Nanobody substitutions against the Helicobacter nucleoid-associated protein BKH40_02755

The starting design is a nanobody (VHH) modelled against the Helicobacter nucleoid-associated protein BKH40_02755, with its loops spread over a glycine-rich turn and a neighbouring helical surface. All structures here, and all verdicts on whether binding rises, falls or holds, are computed rather than measured.

Target sequence: MFDPKILQNLMGSVQEQIQNYEDEAKNKVFSTKSGGGLVEVKMNGNGEVIDITIDDELLSDKSSLQVLLISAINEANKEVENLKKESAMSKLKDFNLFT

Starting nanobody: EVQLVESGGGLVQAGGSLRLSCAASGRTDSIFAMGWFRQAPGKERTFVARILLGGSATYYADSVKGRFTISRDNAKNTVYLQMNSLKPEDTAIYYCAALGVSNSTRDYDYWGQGTQVTVSS

The two are predicted to dock like this:
């Protein structure tokens, strides 16, 4: 039997948890490297790029720079998705939704 | 995985020239740079030259600038080291090395077996 007020409270709780995750995730900063460290991308847990470090060696080789940027950014995005997946699985376990 | 095979080493008199070759095979789309290192007897392996496979930018150790030229054959995944004005101190085992796109450390991912270069006075 659906109680509309119980559903509204559940949806409000879910929205609050999403906001709490987003607030925590902004404070998680990590980096990924490509090309032996010639490119480094720093990203937060919300997927925002915080900094990009490029070795001067790449500044005269646009094609190599592009390949290494793509690699580092794609690896960083994979890490963000992993963090989101782990957080979601942890929240589901806390609610005992698997029982 | 990438495999590297060097050739072209040998004995040469001072002032002479040699050309080393390094052929790459396997997952060559996973590397972005190839280069040469050398190791003299009793010494550490040192950098000689590197070429980036995207735009062919080149980099040299100070000790070989103006004498050595690194180049590549795009069609064959082969890198060359042209060594001119050779000196006895260039005597070493020369190793081909390759650096992967996804590598997160400063160490090169792949190494050849090495080829001996001996420069007599």
């Amino acid at each position: 039997m659906f109680d509309p007020k119980i559903l509204q409270n559940l949806m409000g709780s879910v929205q609050e948890q999403i906001q709490n995750y987003e607030d925590e995730a902004k404070n998680k900063v990590f980096s990924t490297k490509s090309g032996g460290g010639l490119v480094e991308v720093k990203m937060n847990g919300n997927g925002e790029v915080i900094d990009i470090t490029i070795d001067d060696e790449l500044l005269s080789d646009k094609s190599s720079l592009q390949v290494l940027l793509i690699s580092a950014i794609n690896e960083a995005n994979k890490e963000v998705e992993n963090l989101k997946k782990e957080s979601a699985m942890s929240k589901l376990k806390d609610f005992n939704l698997f029982t | 995985e990438v495999q590297l095979v060097e050739s072209g080493g040998g004995l040469v008199q001072a002032g002479g020239s040699l050309r080393l070759s390094c052929a790459a095979s396997g997952r060559t789309d996973s590397i972005f740079a190839m280069g040469w290192f050398r190791q003299a007897p009793g010494k550490e392996r040192t950098f000689v030259a590197r070429i980036l496979l995207g735009g062919s930018a080149t980099y040299y150790a100070d000790s070989v600038k103006g004498r050595f030229t690194i180049s590549r054959d795009n069609a064959k995944n082969t890198v060359y080291l042209q060594m001119n004005s050779l000196k006895p101190e260039d005597t070493a085992i020369y190793y081909c090395a390759a650096l992967g796109v996804s590598n997160s450390t400063r160490d090169y991912d792949y190494w050849g077996q090495g080829t001996q270069v001996t420069v007599s006075s």

Numbering is sequential along each chain, with no antibody scheme applied. In the binder's CDR1, Phe32 rests against target Gly35, Leu38 and Leu68. In CDR2, Arg50 forms a salt bridge with target Glu57, whose backbone also hydrogen-bonds to binder Tyr59. Binder Leu52 lies against target Asp61 and Ser64, and the backbone of binder residues 54 to 57 hydrogen-bonds to that same pair. In CDR3, Val101 and Asn103 make backbone hydrogen bonds with the turn at target Gly35 and Gly36, which binder Leu99 also touches, while the Val101 side chain meets target Val67 and Leu68. Every substitution below is in the binder and is made on the best design so far.

Trial 1. Gly55Phe makes predicted binding much weaker. The glycine in CDR2 hydrogen-bonds through its backbone to target Asp61, whereas the variant cannot be placed on the target reliably. Glycine allows close approach and backbone angles that other residues resist, so a phenyl ring may crowd the site or distort the loop. The starting design stays.

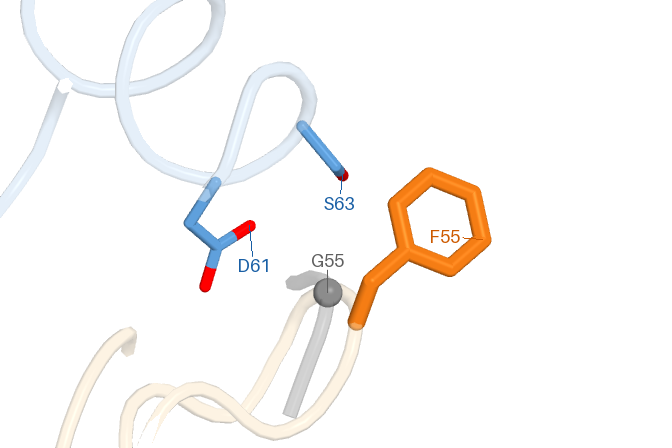
Gly55Phe beside target Asp61 and Ser63, with the old side chain in gray, the new one in orange and target residues in blue. In every panel, a dashed line is a polar contact in that particular model; the discussion ignores those that don't recur across predictions.

Trial 2. With Asn103Trp + Ser104Ala + Arg106Pro, predicted affinity decreases sharply. Asn103 had paired its backbone with target Gly35 and Gly36, while Ser104 grazed target Lys33 and Arg106 skirted the turn. No dependable binding arrangement emerges for the variant. A large indole or a backbone-constraining proline could upset CDR3, but their effects cannot be separated, and none of the three is kept.

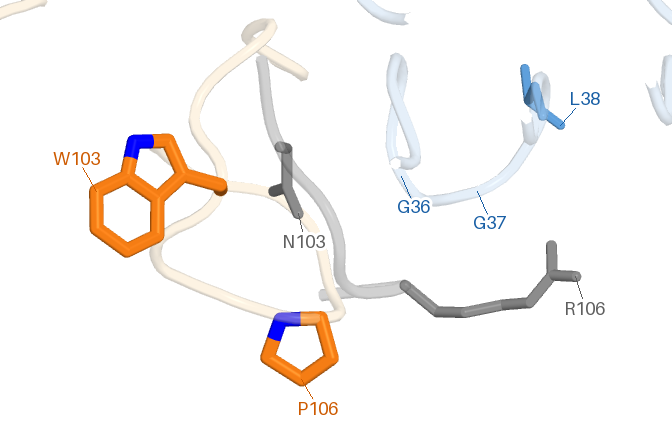
Asn103Trp and Arg106Pro near target Gly36, Gly37 and Leu38, with the variant laid onto the earlier design's pose.

Trial 3. Leu52Phe + Val101Ile + Asn103Ser comes out ahead in the prediction and becomes the best design so far. Phe52 keeps the leucine's contacts and also reaches target Leu38, Glu57 and Leu58. Ile101 has the same partners as valine, and Ser103 preserves the backbone bonds to the turn while resting less against target Gly36. Binder Arg106 now meets that glycine, and binder Tyr59 lets go of target Glu57. Broader hydrophobic coverage is a plausible benefit, though the gain belongs to the set.

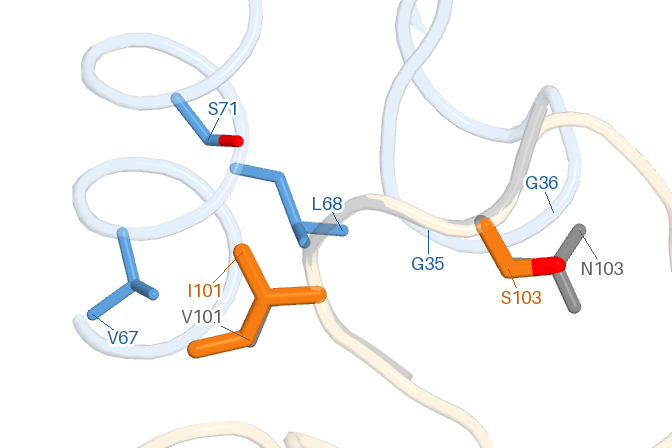
Val101Ile and Asn103Ser with target Gly35, Gly36, Val67, Leu68 and Ser71.

Trial 4. Gly54Ala is expected to enhance affinity and is carried forward. The glycine's backbone bond to target Ser64 gives way to contact between the alanine and target Ser63. Binder Gly55 switches its hydrogen bond from target Asp61 to Ser64, binder Phe32 gains contact with that serine, and binder Phe52 leaves target Glu57 and Asp61. The methyl group seems to settle CDR2 slightly differently against the helix, and may also stiffen a flexible loop.

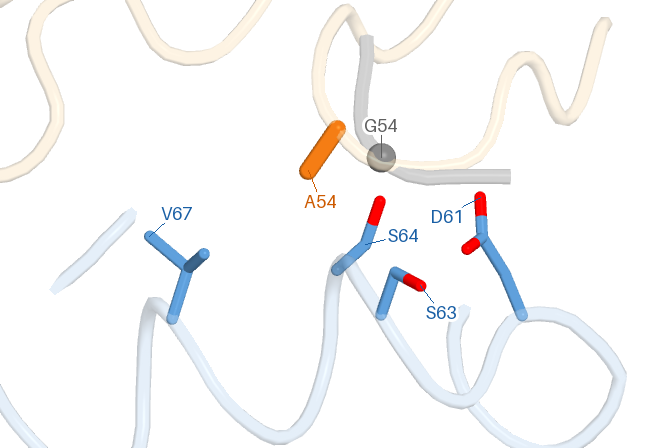
Gly54Ala with target Asp61, Ser63, Ser64 and Val67.

Trial 5. Gly55Ala + Ala57Leu + Ser102Arg falls far behind in the prediction and is dropped. Ala55 loses the backbone bond to target Ser64, and Leu57 still touches target Asp61 but no longer hydrogen-bonds to it. Binder Phe52 also loses target Ser64. Arg102, replacing a serine at the interface edge, forms a salt bridge with target Glu75 but sits near the like-charged target Lys78. The loosened CDR2 and the mixed electrostatics could both contribute.

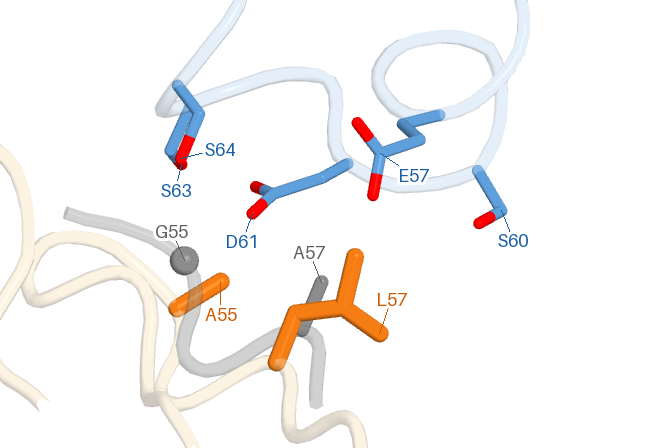
Ala57Leu and Gly55Ala with target Glu57, Ser60, Asp61, Ser63 and Ser64.

Trial 6. Asp107Glu leaves predicted affinity essentially unchanged. Neither acid makes a lasting contact with the target, so lengthening this CDR3 side chain while keeping its charge has little to act on. Asp107 stays.

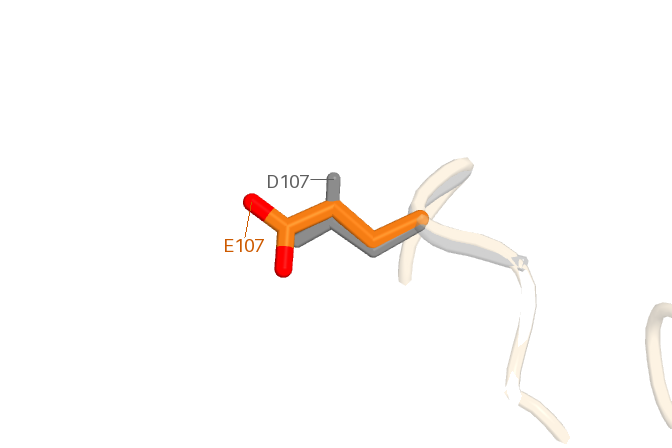
Asp107Glu, with no target residue close enough to be drawn.

Trial 7. Ala57Gly comes out about level in the prediction. Glycine retains the backbone bond to target Asp61 but gives up the alanine's snug contact with it, while binder Ala54 picks up target Val67. The methyl at position 57 appears dispensable when the hydrogen bond survives. The substitution is not adopted.

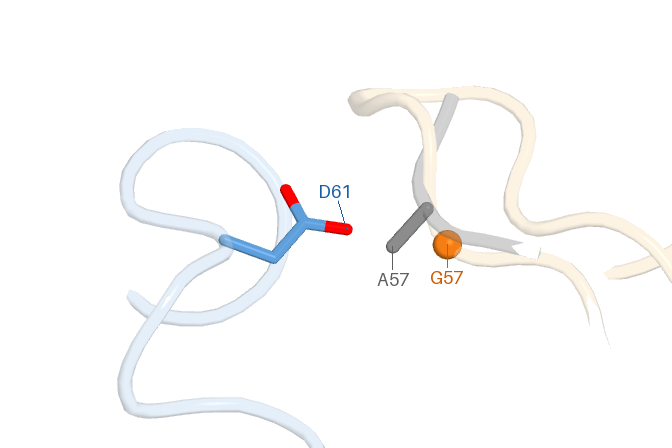
Ala57Gly beside target Asp61.

Trial 8. After Thr105Ser, predicted binding is about the same. Both residues only brush target Gly36, so the threonine's extra methyl probably buries little surface. The best design so far keeps Thr105.

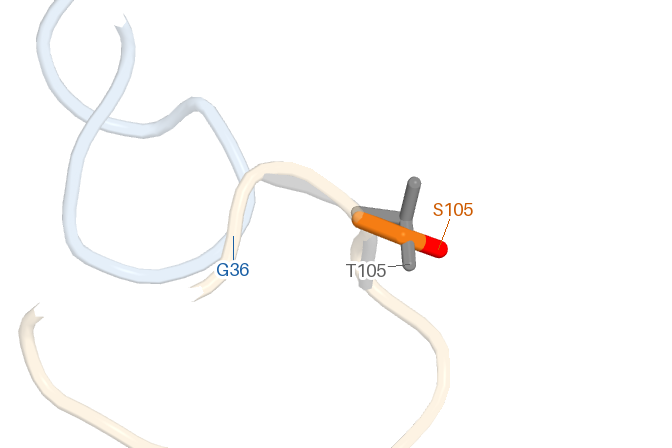
Thr105Ser beside target Gly36.

Trial 9. Gly55Leu + Ile101Tyr + Arg106Lys is expected to reduce affinity greatly and is discarded. Beforehand, Gly55 bonds to target Ser64, Ile101 engages target Gly35 and Val67, and Arg106 lies along target Gly36 and Leu38 with salt bridges to target Asp55 and Glu57. The variant has no trustworthy modelled position. Replacing Gly55 is a suspect, given trial 1, but the larger tyrosine and the loss of arginine's broad charged group may matter too.

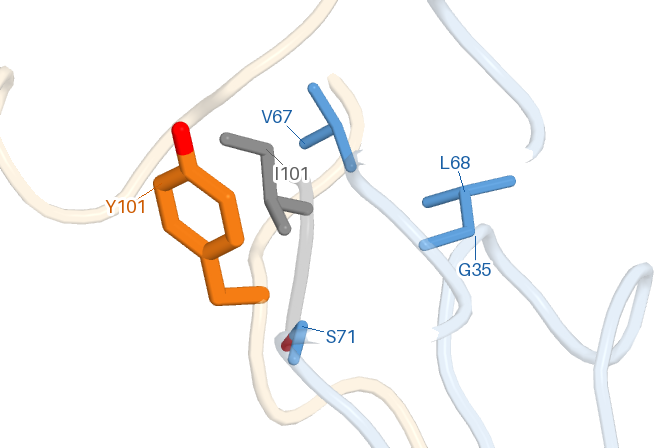
Ile101Tyr with target Gly35, Val67, Leu68 and Ser71.

Trial 10. Predicted affinity decreases with Ser103Val, so the serine stays. Both residues make the same backbone bonds to target Gly35 and Gly36, and the contacts do not explain the loss. One possibility is that a branched, nonpolar side chain suits this loop conformation less well than a small polar one.

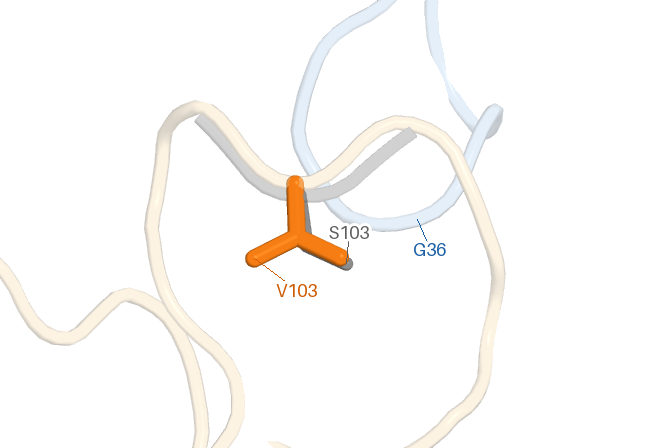
Ser103Val beside target Gly36.

Trial 11. Phe32Ser + Leu99Ile + Ser103Gly gives much weaker predicted binding and is set aside. Phe32 had covered target Leu38, Ser64 and Leu68, whereas serine only skims target Gly35 and Leu68. Ile99 shifts from target Gly36 to Gly35, and Gly103 bonds to the backbone of target Ser34 instead of those glycines. There are gains elsewhere, between binder Gly55 and target Asp61, binder Tyr59 and target Glu57, and binder Ile101 and target Leu68. These apparently cannot offset an uncovered hydrophobic patch and altered backbone pairing.

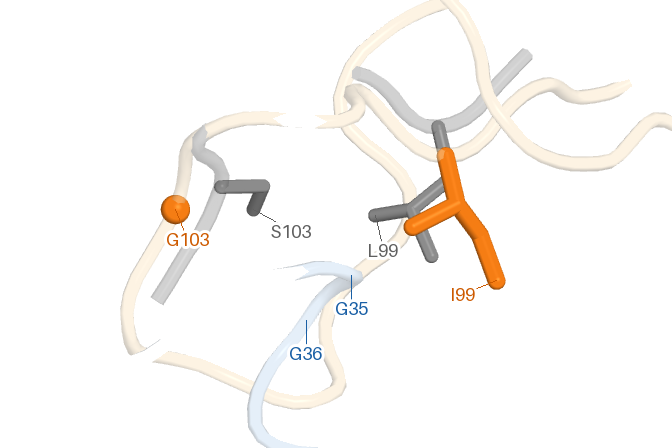
Ser103Gly and Leu99Ile with target Gly35 and Gly36.

Trial 12. For Phe32Leu + Ala54His + Ile101Gln, predicted affinity drops steeply, and the model finds no convincing complex. The original residues all meet the target's helical face: Phe32 at Ser64 and Leu68, Ala54 at Ser63, and Ile101 at Val67. The set shrinks one hydrophobic side chain, makes another polar and puts a ring where a methyl fitted. Any of these could be costly, and none is retained.

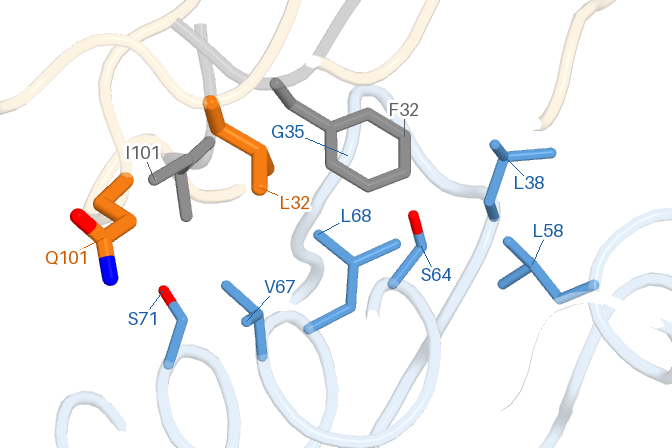
Phe32Leu and Ile101Gln with target Gly35, Leu38, Leu58, Ser64, Val67, Leu68 and Ser71.

Trial 13. Phe32Arg + Ser102His + Ser103Thr ends up far behind in the prediction and is not kept. Phe32 had covered the target's leucines, Ser102 lightly touched target Lys33 and Ser71, and Ser103 paired with the turn. With no reliable placement, the new contacts are unknown. A charge facing target Leu38 and Leu68 is chemically unattractive, and threonine branches like the valine of trial 10, but neither is tested alone.

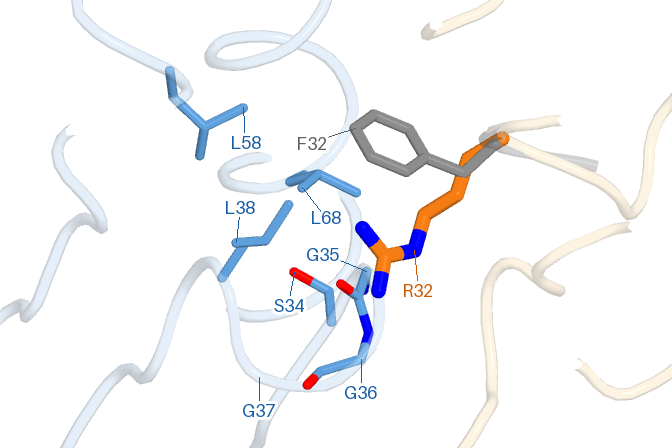
Phe32Arg near target Gly35, Leu38, Leu58 and Leu68, with the variant laid onto the earlier design's pose.

Trial 14. Ile101Arg weakens predicted binding, and isoleucine remains. Arginine keeps the backbone bond to target Gly35 and the contact with Val67, and extends to target Ser71, while binder Leu99 loses target Gly36. The new charge finds no salt bridge, so a compact hydrophobic residue probably suits this spot better.

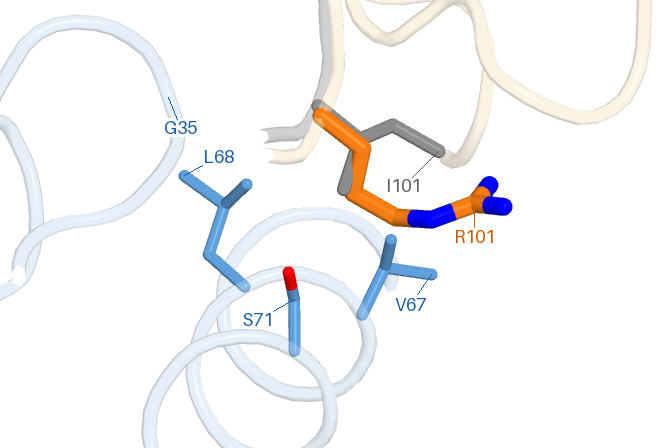
Ile101Arg with target Gly35, Val67, Leu68 and Ser71.

Trial 15. Phe52Asn makes little difference to predicted affinity. The ring's contacts with target Leu38, Leu58 and Ser64 are exchanged for hydrogen bonds to target Glu57 and Asp61. Binder Tyr59 regains target Glu57, while binder Gly55 and Ala57 lose their backbone bonds to the target. Position 52 lies between greasy and acidic surfaces and seems able to use either, which cautions against crediting phenylalanine alone in trial 3. Phe52 stays.

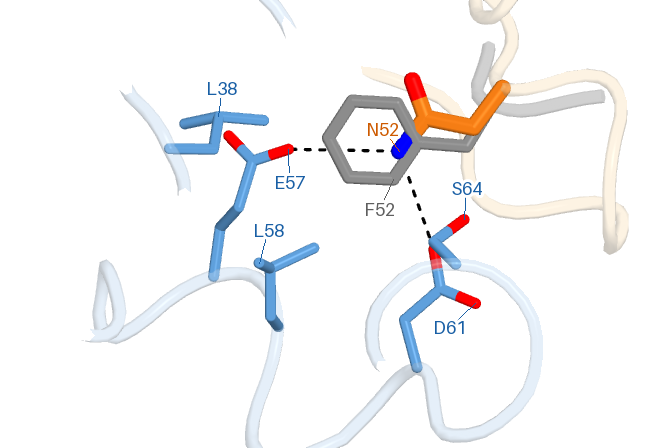
Phe52Asn with target Leu38, Glu57, Leu58, Asp61 and Ser64.

Trial 16. Predicted affinity increases with Ala57Ser + Ser104Thr + Thr105Ser, which becomes the best design so far. Ser57 still lies against target Asp61, and its hydrogen bond now comes from the side chain where alanine used the backbone. Thr104 rests against target Lys33 as the serine did, and Ser105 remains peripheral to target Gly36. Since Thr105Ser was neutral alone, the benefit more likely comes from a hydroxyl suited to the aspartate, a fuller fit against the lysine, or the combination.

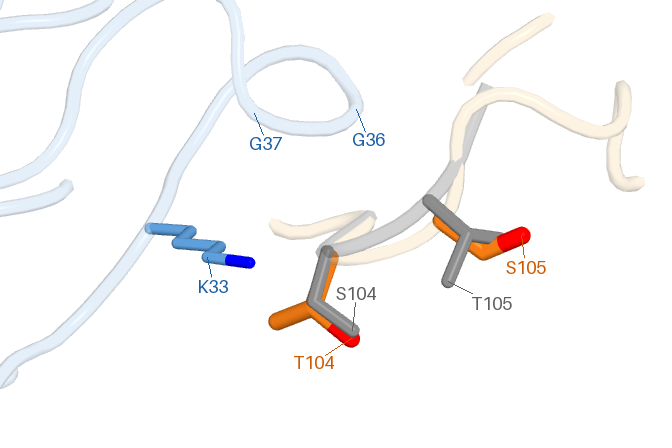
Ser104Thr and Thr105Ser with target Lys33, Gly36 and Gly37.

Trial 17. Arg50Lys + Ser57Asp + Ser103Gly is expected to cut affinity substantially and is left behind. Lys50 preserves the salt bridge to target Glu57, and Gly103 keeps the backbone bonds to the turn. Asp57 hydrogen-bonds to target Ser60 instead of Asp61, and its negative charge sits close to that aspartate. Binder Phe52 and Tyr59 both regain target Glu57. Repulsion is the most visible explanation, though a more flexible CDR3 or the change to lysine may add to it.

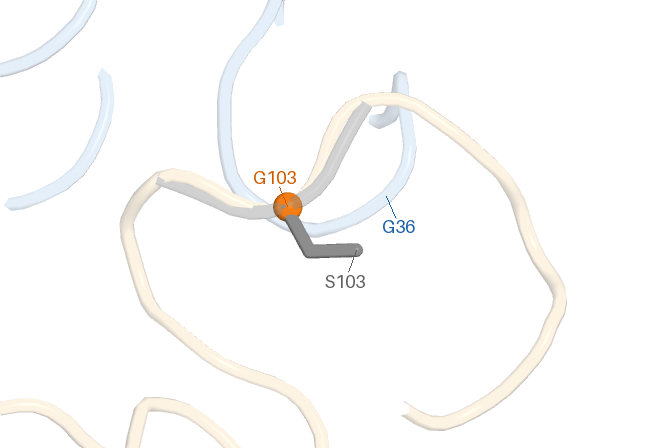
Ser103Gly beside target Gly36.

Trial 18. With Phe32Trp + Ser103Lys + Arg106Phe, predicted binding is far weaker, and the set is not adopted. Trp32 still covers target Leu38 and Leu68 but trades Ser64 for Gly35. Lys103 bonds to target Gly36 and no longer to Gly35. Phe106 lies against target Gly36 and Leu38, forfeiting the salt bridge to target Asp55. Binder Phe52 moves from target Leu38 toward Glu57, and binder Leu99 loses target Gly36. The new bulk seems a poor exchange for the polar interactions lost.

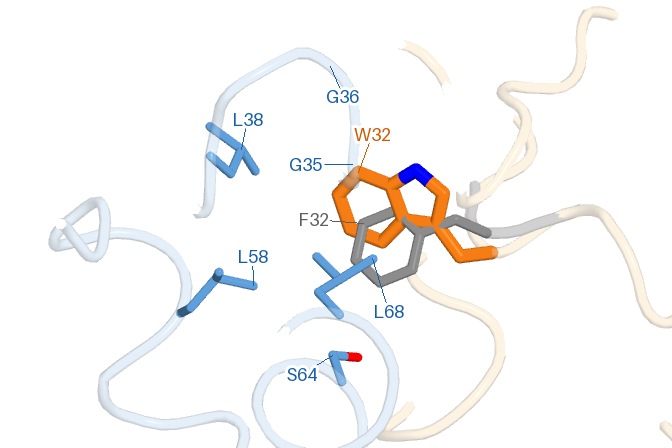
Phe32Trp with target Gly35, Gly36, Leu38, Leu58, Ser64 and Leu68.

The best design overall is the one from trial 16, carrying Leu52Phe + Gly54Ala + Ala57Ser + Val101Ile + Asn103Ser + Ser104Thr + Thr105Ser. Its predicted binding is much stronger than the starting design's, with moderate confidence in the modelled interface.

Final nanobody: EVQLVESGGGLVQAGGSLRLSCAASGRTDSIFAMGWFRQAPGKERTFVARIFLAGSSTYYADSVKGRFTISRDNAKNTVYLQMNSLKPEDTAIYYCAALGISSTSRDYDYWGQGTQVTVSS

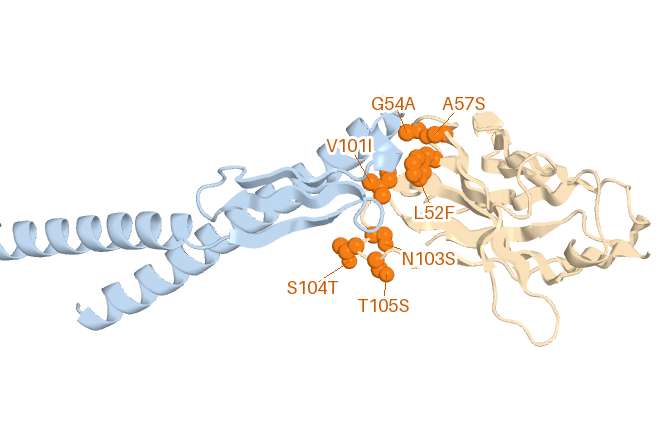
The final complex, with the target in pale blue, the binder in pale orange and side chains that differ from the start as orange spheres.

Against this target, the predictions favor hydrophobic cover for the exposed leucines and valine, together with close backbone pairing at the glycine turn. Binder Phe32 covers target Leu38 and Leu68, and every variant replacing it does much worse in the prediction, although always alongside other substitutions. Position 101 suits an aliphatic residue such as isoleucine against target Val67. Position 103 suits a small polar residue such as serine, with its backbone bonded to target Gly35 and Gly36, and binder Leu99 and Thr104 flank this pairing.

In CDR2, the predictions favor small residues close to the helix: alanine at 54, glycine at 55 and, with less direct evidence, serine at 57 facing target Asp61. Position 52 accepts either phenylalanine or asparagine. Binder Arg50 and Arg106 complement target Glu57 and Asp55, though neither is tested alone, while conservative changes at 105 and 107 matter little. The things to avoid are bulk at 55, arginine at 101, valine at 103 and probably an acid next to target Asp61.